The target is major mite allergen Der p 23-like isoform X1 from Daphnia pulicaria, or possibly one domain of it.

Target sequence: MKLPVRITPVSTVSPTPTPTSTTTTTQSPGTFICPSEFGFFPTGIPCDDDFWRCSNGLSYLMSCPPTTIWYQDQTICDYPYNVPGCA

Starting minibinder sequence: SPMLEKEADKIVAKAKGLSSSRAIIKVVKESVAKVAPGSDEEIEEMIRYIAQRMMKEKSIRKFFPGIDSEEDMVQMLAPAVFAYIDKLRAQ

Co-folded model of the target and the binder:
Amino acid sequence: MKLPVRITPVSTVSPTPTPTSTTTTTQSPGTFICPSEFGFFPTGIPCDDDFWRCSNGLSYLMSCPPTTIWYQDQTICDYPYNVPGCA
Amino acid sequence: SPMLEKEADKIVAKAKGLSSSRAIIKVVKESVAKVAPGSDEEIEEMIRYIAQRMMKEKSIRKFFPGIDSEEDMVQMLAPAVFAYIDKLRAQ
């Protein structure tokens, strides 16, 4: 007896290859209003590894790579021993 | 883009002769600005290629402790590059 042969298309949600994306950009949260169309701004937390990037008037929360923090005066991520008050 | 890739190769070659992370970042931002890519997407493409090549050069990586991936290097370079270019545009 041939039984009913059903090919069910199972499956398929590919298991999301979950990128461990540390999000390199996030949605603008709506609480930071860009002072300029372009620029880089601190979060207000001292020695923070996050900073705001403004582009076309929209804000994006960005993070420095591991081991570094935002240095506003130089507009770079730098090691804490190079950032006054953070070592 | 093959043209941006060639320019990035030149920039990394200059960076190999430098002796600090700040000097390397300075040359990168100034050199990308001189190439004057026409769009932010092209600037990001250059940064990514530069970071890819820098991660392959031990003579450069030794000045970037804790930067262990191409993406970390991108995040190290990008603010300096865009801030410098934005500063030039404002003048």
């Amino acid at each position: 007896m041939k039984l009913p042969v059903r090919i069910t298309p199972v499956s398929t949600v590919s298991p999301t290859p979950t990128p461990t994306s540390t999000t390199t950009t996030t949605q603008s949260p709506g609480t930071f209003i860009c002072p300029s169309e372009f620029g880089f701004f601190p979060t207000g937390i001292p020695c923070d590894d996050d900073f705001w990037r403004c582009s076309n008037g929209l804000s994006y929360l960005m993070s420095c790579p591991p081991t570094t923090i935002w240095y506003q005066d130089q507009t770079i991520c730098d090691y804490p021993y190079n950032v006054p008050g953070c070592a | 883009s093959p043209m941006l890739e060639k320019e990035a190769d030149k920039i990394v070659a200059k960076a190999k002769g430098l002796s600090s992370s700040r000097a390397i970042i300075k040359v990168v931002k100034e050199s990308v600005a001189k190439v004057a890519p026409g769009s932010d997407e092209e600037i990001e493409e250059m940064i990514r290629y530069i970071a890819q090549r820098m991660m392959k050069e031990k003579s450069i990586r030794k000045f970037f402790p804790g930067i262990d991936s191409e993406e970390d290097m991108v995040q190290m370079l990008a603010p300096a590059v865009f801030a410098y270019i934005d500063k030039l545009r404002a003048q």

All structures and binding effects described here are predicted by computation, not measured in a laboratory.

The first step makes the change R22P in helix 2 of the starting design, where the arginine forms a salt bridge with target D78. The variant ranks lower, and the starting design remains the current lead. Proline keeps no stable contact with the target. Losing the charge pair is a likely cost, and proline, which lacks a backbone amide hydrogen, may also disturb the helix.

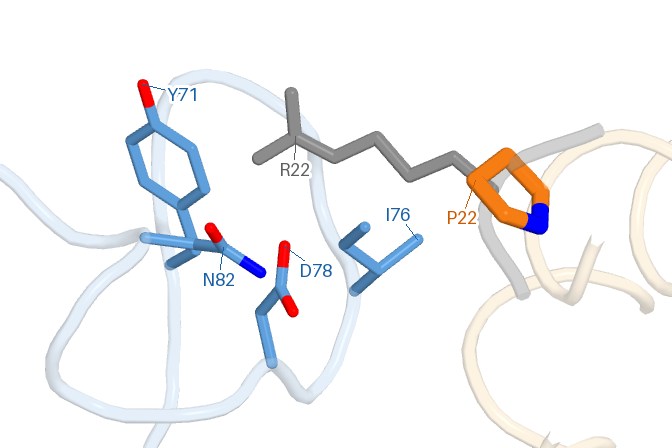
R22P near target Y71, I76, D78 and N82, with the old side chain in gray, the new one in orange and target residues in blue. Each close-up shows one of several predicted models, with close polar atoms joined by dashes; the text counts only contacts that most of the models share.

Next door in helix 2, S21M replaces a serine that has no lasting contact with the target. This change is computed to be favorable and enters the current lead. The methionine lies against target D78 and Y79. Binder R22 and I25 now reach target I76, and binder Q75 hydrogen-bonds to the backbone of target S63, although binder M76 leaves target Y79. The long, flexible, nonpolar side chain probably covers surface that serine is too short to reach.

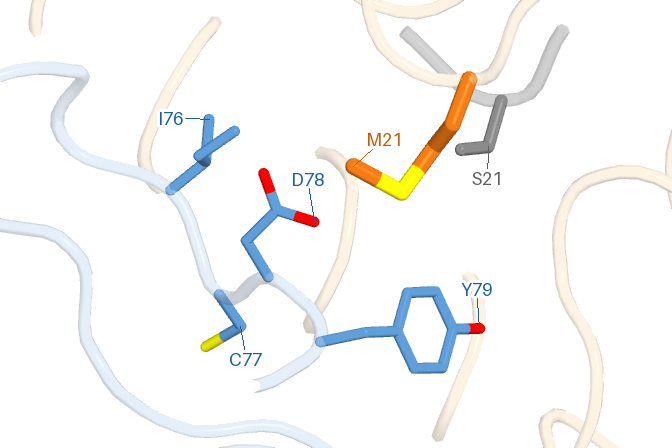
S21M beside target I76, C77, D78 and Y79.

G66A+I67M alters a binder loop in which the glycine grazes target P66 and T67 and the isoleucine rests on target P65. The pair ranks worse than the current lead and is dropped. The alanine meets target T67 and the methionine stays on target P65, but binder Q75 loses its hydrogen bond to target S63. The loop may need glycine's flexibility or isoleucine's branched shape; this step cannot tell which.

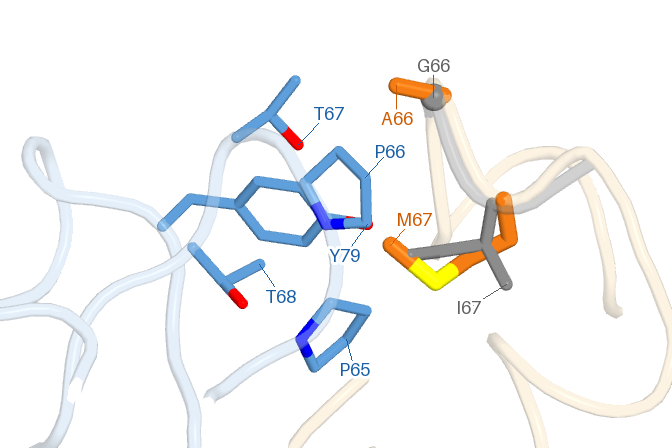
G66A+I67M near target P65, P66 and T67, with the old binder laid onto the new pose.

In helix 5, A83V enlarges an alanine that sits against target F40 and T75. The result is a poorer predicted binder, so alanine stays. Valine touches the same residues, and the contacts alone do not explain the decline. Its branched side chain may crowd a snug site or suit the helix less well.

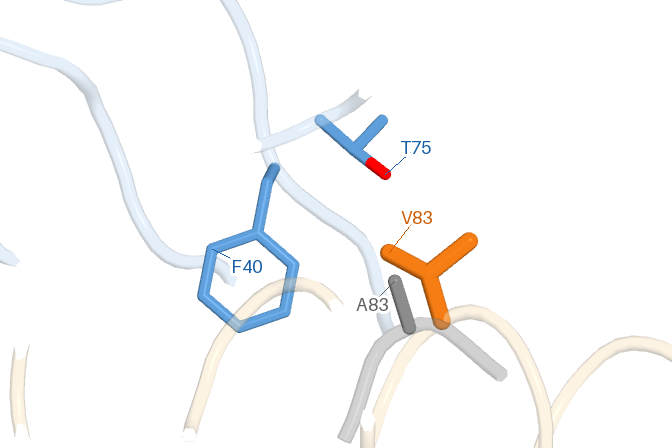
A83V with target F40 and T75.

P79R replaces the helix 5 proline that nestles among target F40, F51 and W70. It is inferior by the score and is not kept. The binder shifts, with the arginine lying along target F51, M62 and C77 and hydrogen-bonding to the backbone of S63. Some contacts form elsewhere, but binder R22 and I25 leave target I76. This aromatic patch seems to suit a compact nonpolar ring better than a long, charged chain.

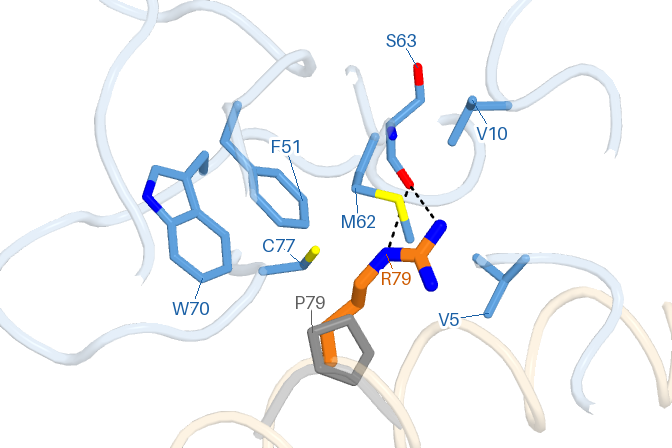
P79R among target F51, M62, S63, W70 and C77, with the old binder laid onto the new pose.

The next step is R22Y+A80G. In the current lead, R22 touches target Y71 and I76, pairs with D78 and hydrogen-bonds to the backbone of N82, while binder A80 in helix 5 shares a backbone hydrogen bond with target T75. The variant ranks about level and is not adopted. Tyrosine lies against target I76 and D78 and hydrogen-bonds to D78 and N82, perhaps making up for the salt bridge. Glycine only brushes target T75 and I76.

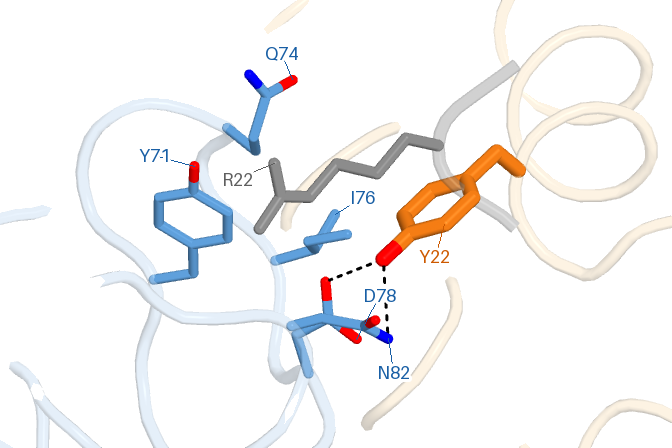
R22Y, from R22Y+A80G, with target Y71, I76, D78 and N82.

Near the end of helix 5, D86P replaces an aspartate that leans on target F38. The ranking is essentially unchanged, as is the current lead. Proline has no persistent target contact, and binder R22 and F82 lose touch with target I76 and R53, respectively. The aspartate's contact with the aromatic ring apparently contributes little.

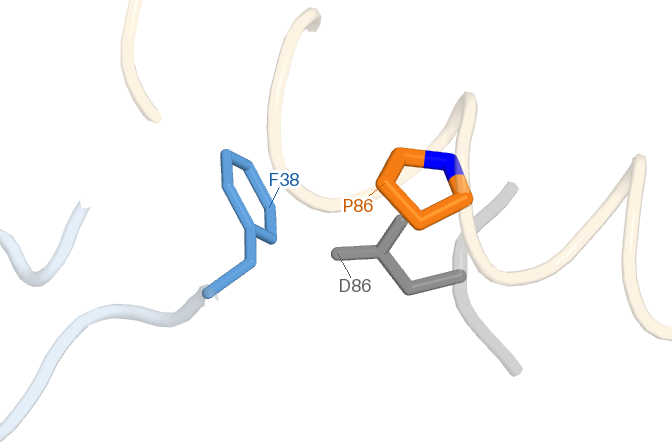
D86P next to target F38.

A80T changes the binder alanine whose backbone bonds to that of target T75. It is computed to be unfavorable and is discarded. Threonine keeps that bond and adds another to the same target backbone, yet binder M21 parts from target D78, and binder R22 from target Y71 and I76. The added hydrogen bond probably does not repay the disturbed packing of helix 2.

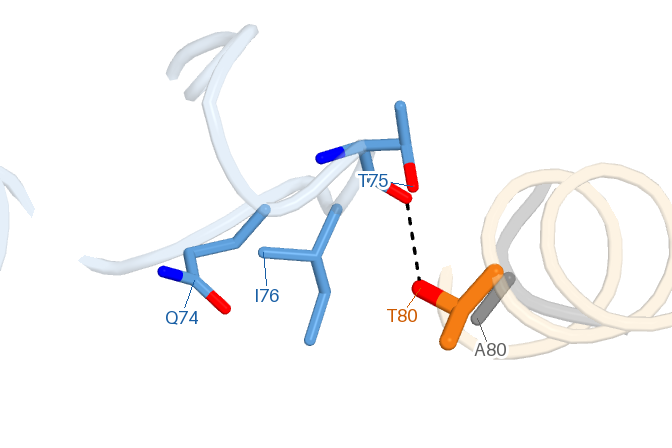
A80T alongside target Q74, T75 and I76.

R22Y now comes alone, replacing the arginine that contacts target Y71, I76, D78 and N82. It ranks about the same as the current lead, which keeps its arginine. Tyrosine again covers target I76 and D78 and hydrogen-bonds to D78 and N82, while binder M21 loses its contact with D78. The position seems to need reach and a polar partner for the aspartate more than a positive charge. By comparison, the earlier A80G appears roughly neutral.

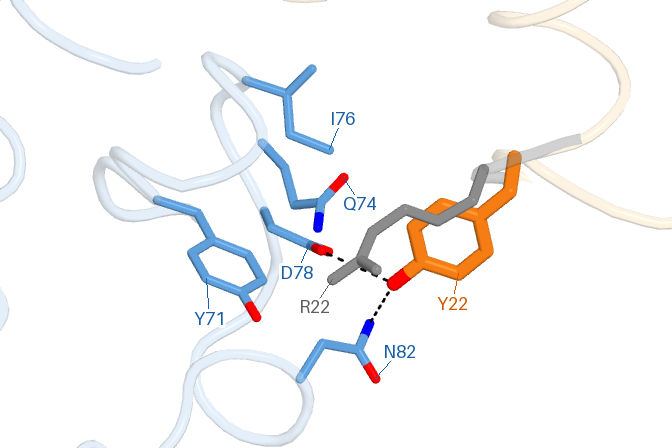
R22Y alone, with target Y71, I76, D78 and N82.

I67R puts arginine in place of the binder loop isoleucine that rests on target P65. The design ranks far lower and is set aside. Arginine hydrogen-bonds to target T67 and the backbone of P66, but neither it nor binder D72 lies against target P65, and binder P79 loses target F40. Polar bonds, which must compete with water, are probably a poor exchange for nonpolar cover over the target's proline ring.

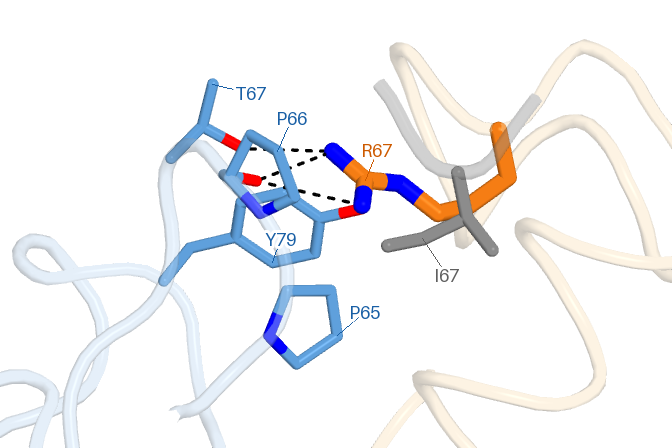
I67R facing target P65, P66, T67 and Y79.

In helix 5, Q75Y replaces a glutamine that touches target P65 and hydrogen-bonds to the backbone of S63. The change is computed to be about neutral and is not carried forward. Tyrosine spreads over target P4, R6, M62 and P65 and bonds to the backbone of P4. Binder E41 and D72 gain salt bridges with target K2 and R6, respectively, while binder contacts from R22 to target I76 and from F82 to target R53 lapse. Those losses may cancel the gains, or the target's N-terminal stretch may be too mobile to offer much.

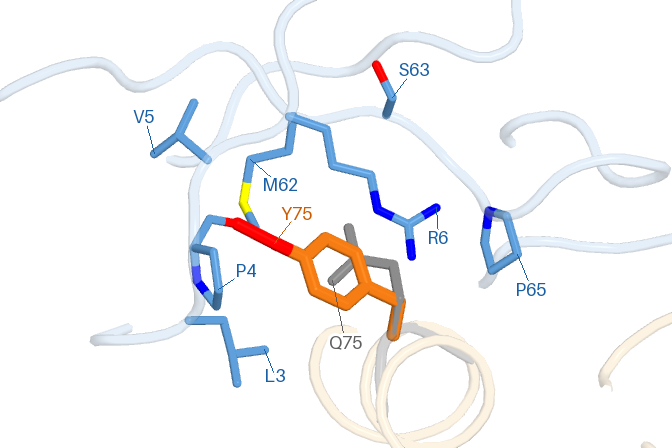
Q75Y with target P4, R6, M62, S63 and P65.

M21S+K58S removes the methionine lying on target D78 and Y79, along with a helix 4 lysine that has no regular target partner. This variant is a poorer predicted binder, and neither change is kept. S21 only skims the target, S58 makes no stable contact, and the binder shifts, losing its bonds to the backbones of target S63 and T75. The earlier gain from S21M points to the missing methionine, though K58S may contribute.

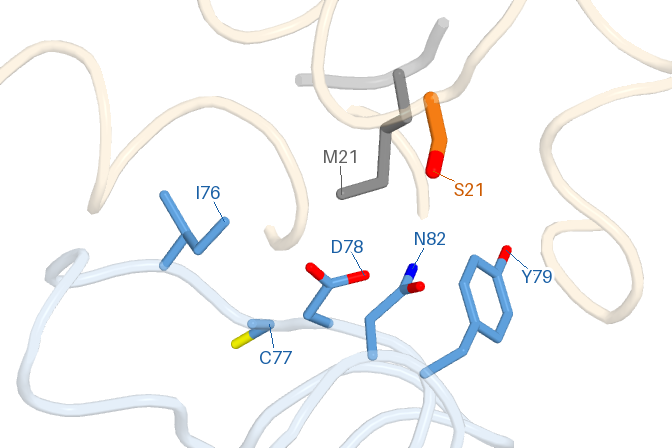
M21S near target I76, D78, Y79 and N82.

M21T+R22Y changes both helix 2 residues that meet target D78: the methionine, which also touches target Y79, and the arginine, which also reaches target Y71, I76 and N82. By the score, the pair is far inferior, and the current lead stands. Threonine scarcely reaches target Y79, and tyrosine now lies on target Q74 without its bonds to D78 and N82. Since R22Y alone is neutral, M21T or the combination is the likely cause; tyrosine may fit only while methionine holds the helix in place.

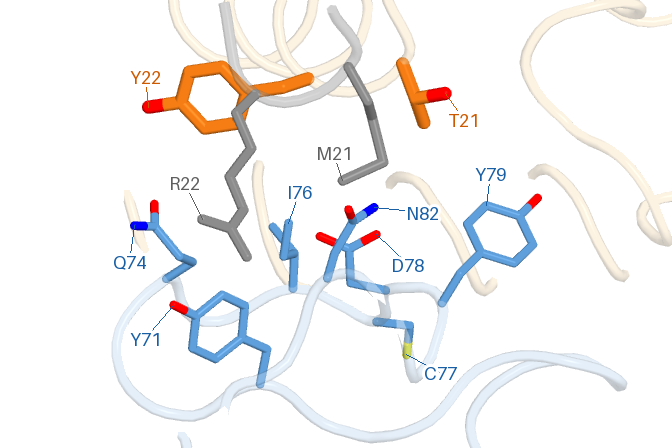
M21T+R22Y with target Q74, I76, D78, Y79 and N82.

Q75K+D86E alters two helix 5 residues, the glutamine at target S63 and P65 and the aspartate at target F38. The design ranks higher, and both changes join the current lead. Lysine stays on target P65 without the bond to S63, and glutamate stays on target F38. The contacts offer no clear explanation, and neither change can be credited alone. Better helix formation is one possibility, as both new residues suit helices.

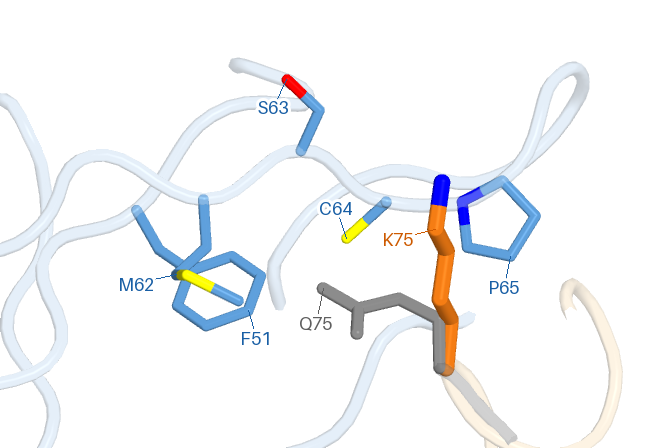
Q75K with target F51, M62, S63 and P65.

A78V enlarges a helix 5 alanine that has no consistent target contact. The variant is a better predicted binder and becomes the current lead. Valine makes only glancing contact with target R53, and the backbone bond between binder A80 and target T75 disappears. These contacts do not account for the gain, which might come from packing within the binder.

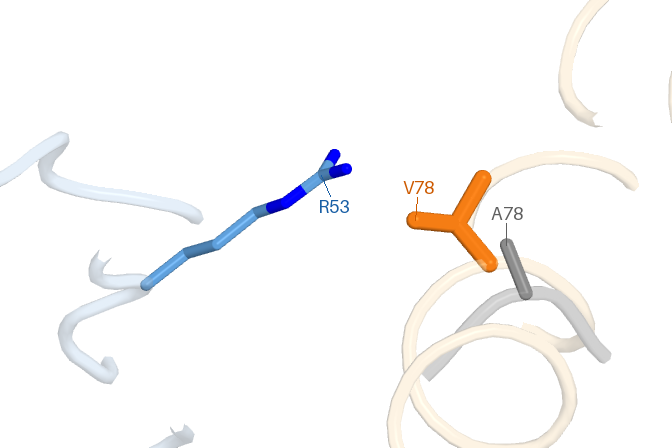
A78V near target R53.

In helix 2, K29R replaces a lysine that does not steadily engage the target. This change ranks better and is taken into the current lead. Arginine hydrogen-bonds to target T75, and binder E86 gains a salt bridge with target R53. Because the charge is unchanged, the benefit plausibly comes from the reach and hydrogen-bonding geometry of the guanidinium group.

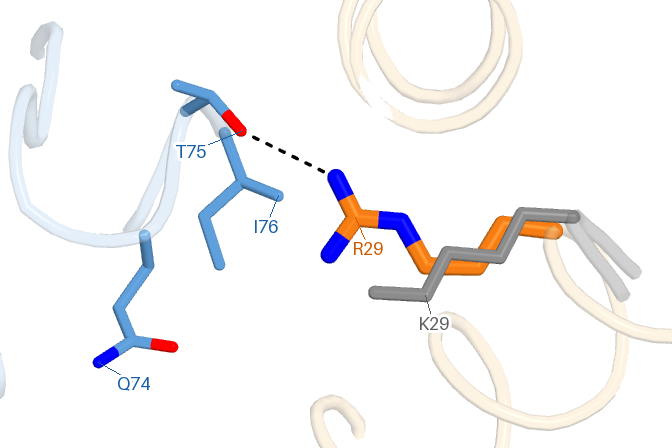
K29R beside target Q74, T75 and I76.

P79T places threonine where the binder's proline meets target F40, F51 and W70. The change is computed to be unfavorable, so proline remains. Threonine keeps target F51 and W70 but loses F40. Binder F82 also leaves target F40 and R53, and binder A83 leaves target T75. Together with P79R, this suggests that the proline ring fits the aromatic patch closely and helps seat the binder.

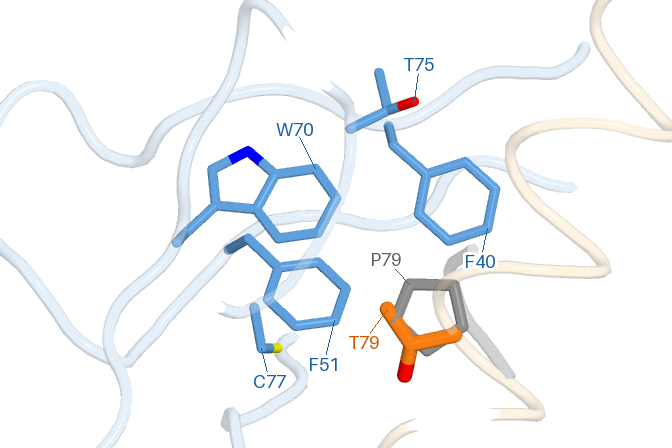
P79T among target F40, F51, W70 and T75.

P65R changes the binder's own P65, a loop residue that lies against target Y79 and hydrogen-bonds to it through its backbone. The ranking barely moves, and the current lead is retained. Arginine preserves the hydrogen bond but not the packing, and binder R22 loses target Y71. The backbone may matter more here than the side chain.

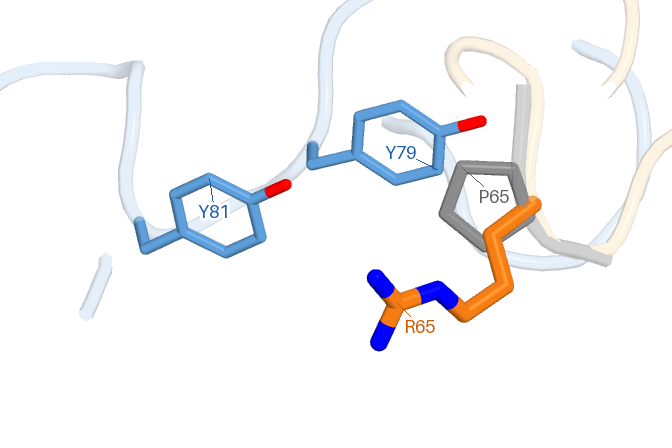
Binder P65R with target Y79 and Y81.

R22Y+M46L replaces the arginine at target Y71, I76 and D78, together with a helix 3 methionine that has no stable target contact. The variant is on a par with the current lead by the score and is not adopted. Tyrosine once more covers target I76 and D78 and bonds to D78 and N82, leucine finds no lasting partner on the target, and binder R29 loses its bond to target T75. With binder M21 present, tyrosine again looks like an even trade.

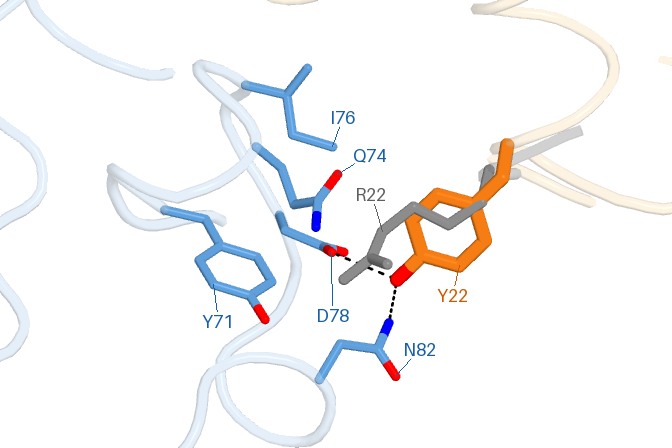
R22Y, from R22Y+M46L, with target Y71, I76, D78 and N82.

The best design overall carries S21M+K29R+Q75K+A78V+D86E. It ranks far higher than the starting design, and its interface is predicted with confidence.

Final sequence: SPMLEKEADKIVAKAKGLSSMRAIIKVVRESVAKVAPGSDEEIEEMIRYIAQRMMKEKSIRKFFPGIDSEEDMVKMLVPAVFAYIEKLRAQ

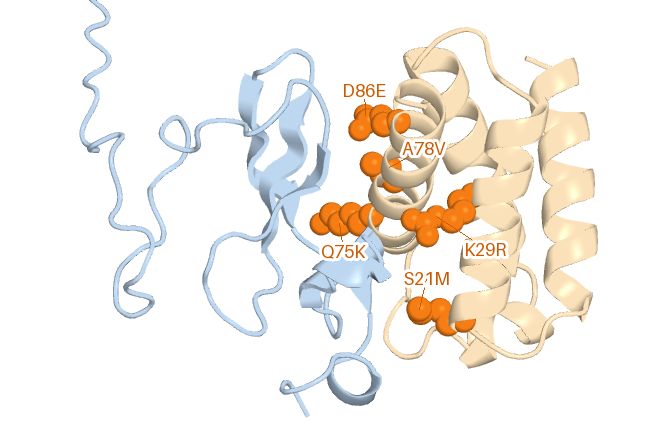
The final complex, with the target in pale blue, the binder in pale orange and the side chains that differ from the start as orange spheres.

The predictions favor a binder that lays closely fitting nonpolar side chains from helix 5 on the target's aromatic strand residues. Binder P79 sits on target F40, F51 and W70, binder F82 on target F40 and R53, and a small alanine at binder position 83 on target F40 and T75. Target P65 calls for cover as well, supplied by binder I67 together with D72, K75 and M76.

On helix 2, the predictions favor a long nonpolar methionine at position 21, against target D78 and Y79, and a large hydrogen-bond donor at 22 for target D78: arginine, or tyrosine when M21 is present. Arginine at binder position 29 adds a bond to target T75. Binder V78 and the pairing of K75 with E86 are also favored, for less certain reasons, while binder positions 65, 75 and 86 tolerate quite different side chains.

The changes to avoid in the binder are arginine at 67 or 79, threonine at 79, short polar residues at 21, proline at 22, and the branched threonine at 80 or valine at 83. Against this target, extra hydrogen bonds are not predicted to help when they come at the expense of existing packing.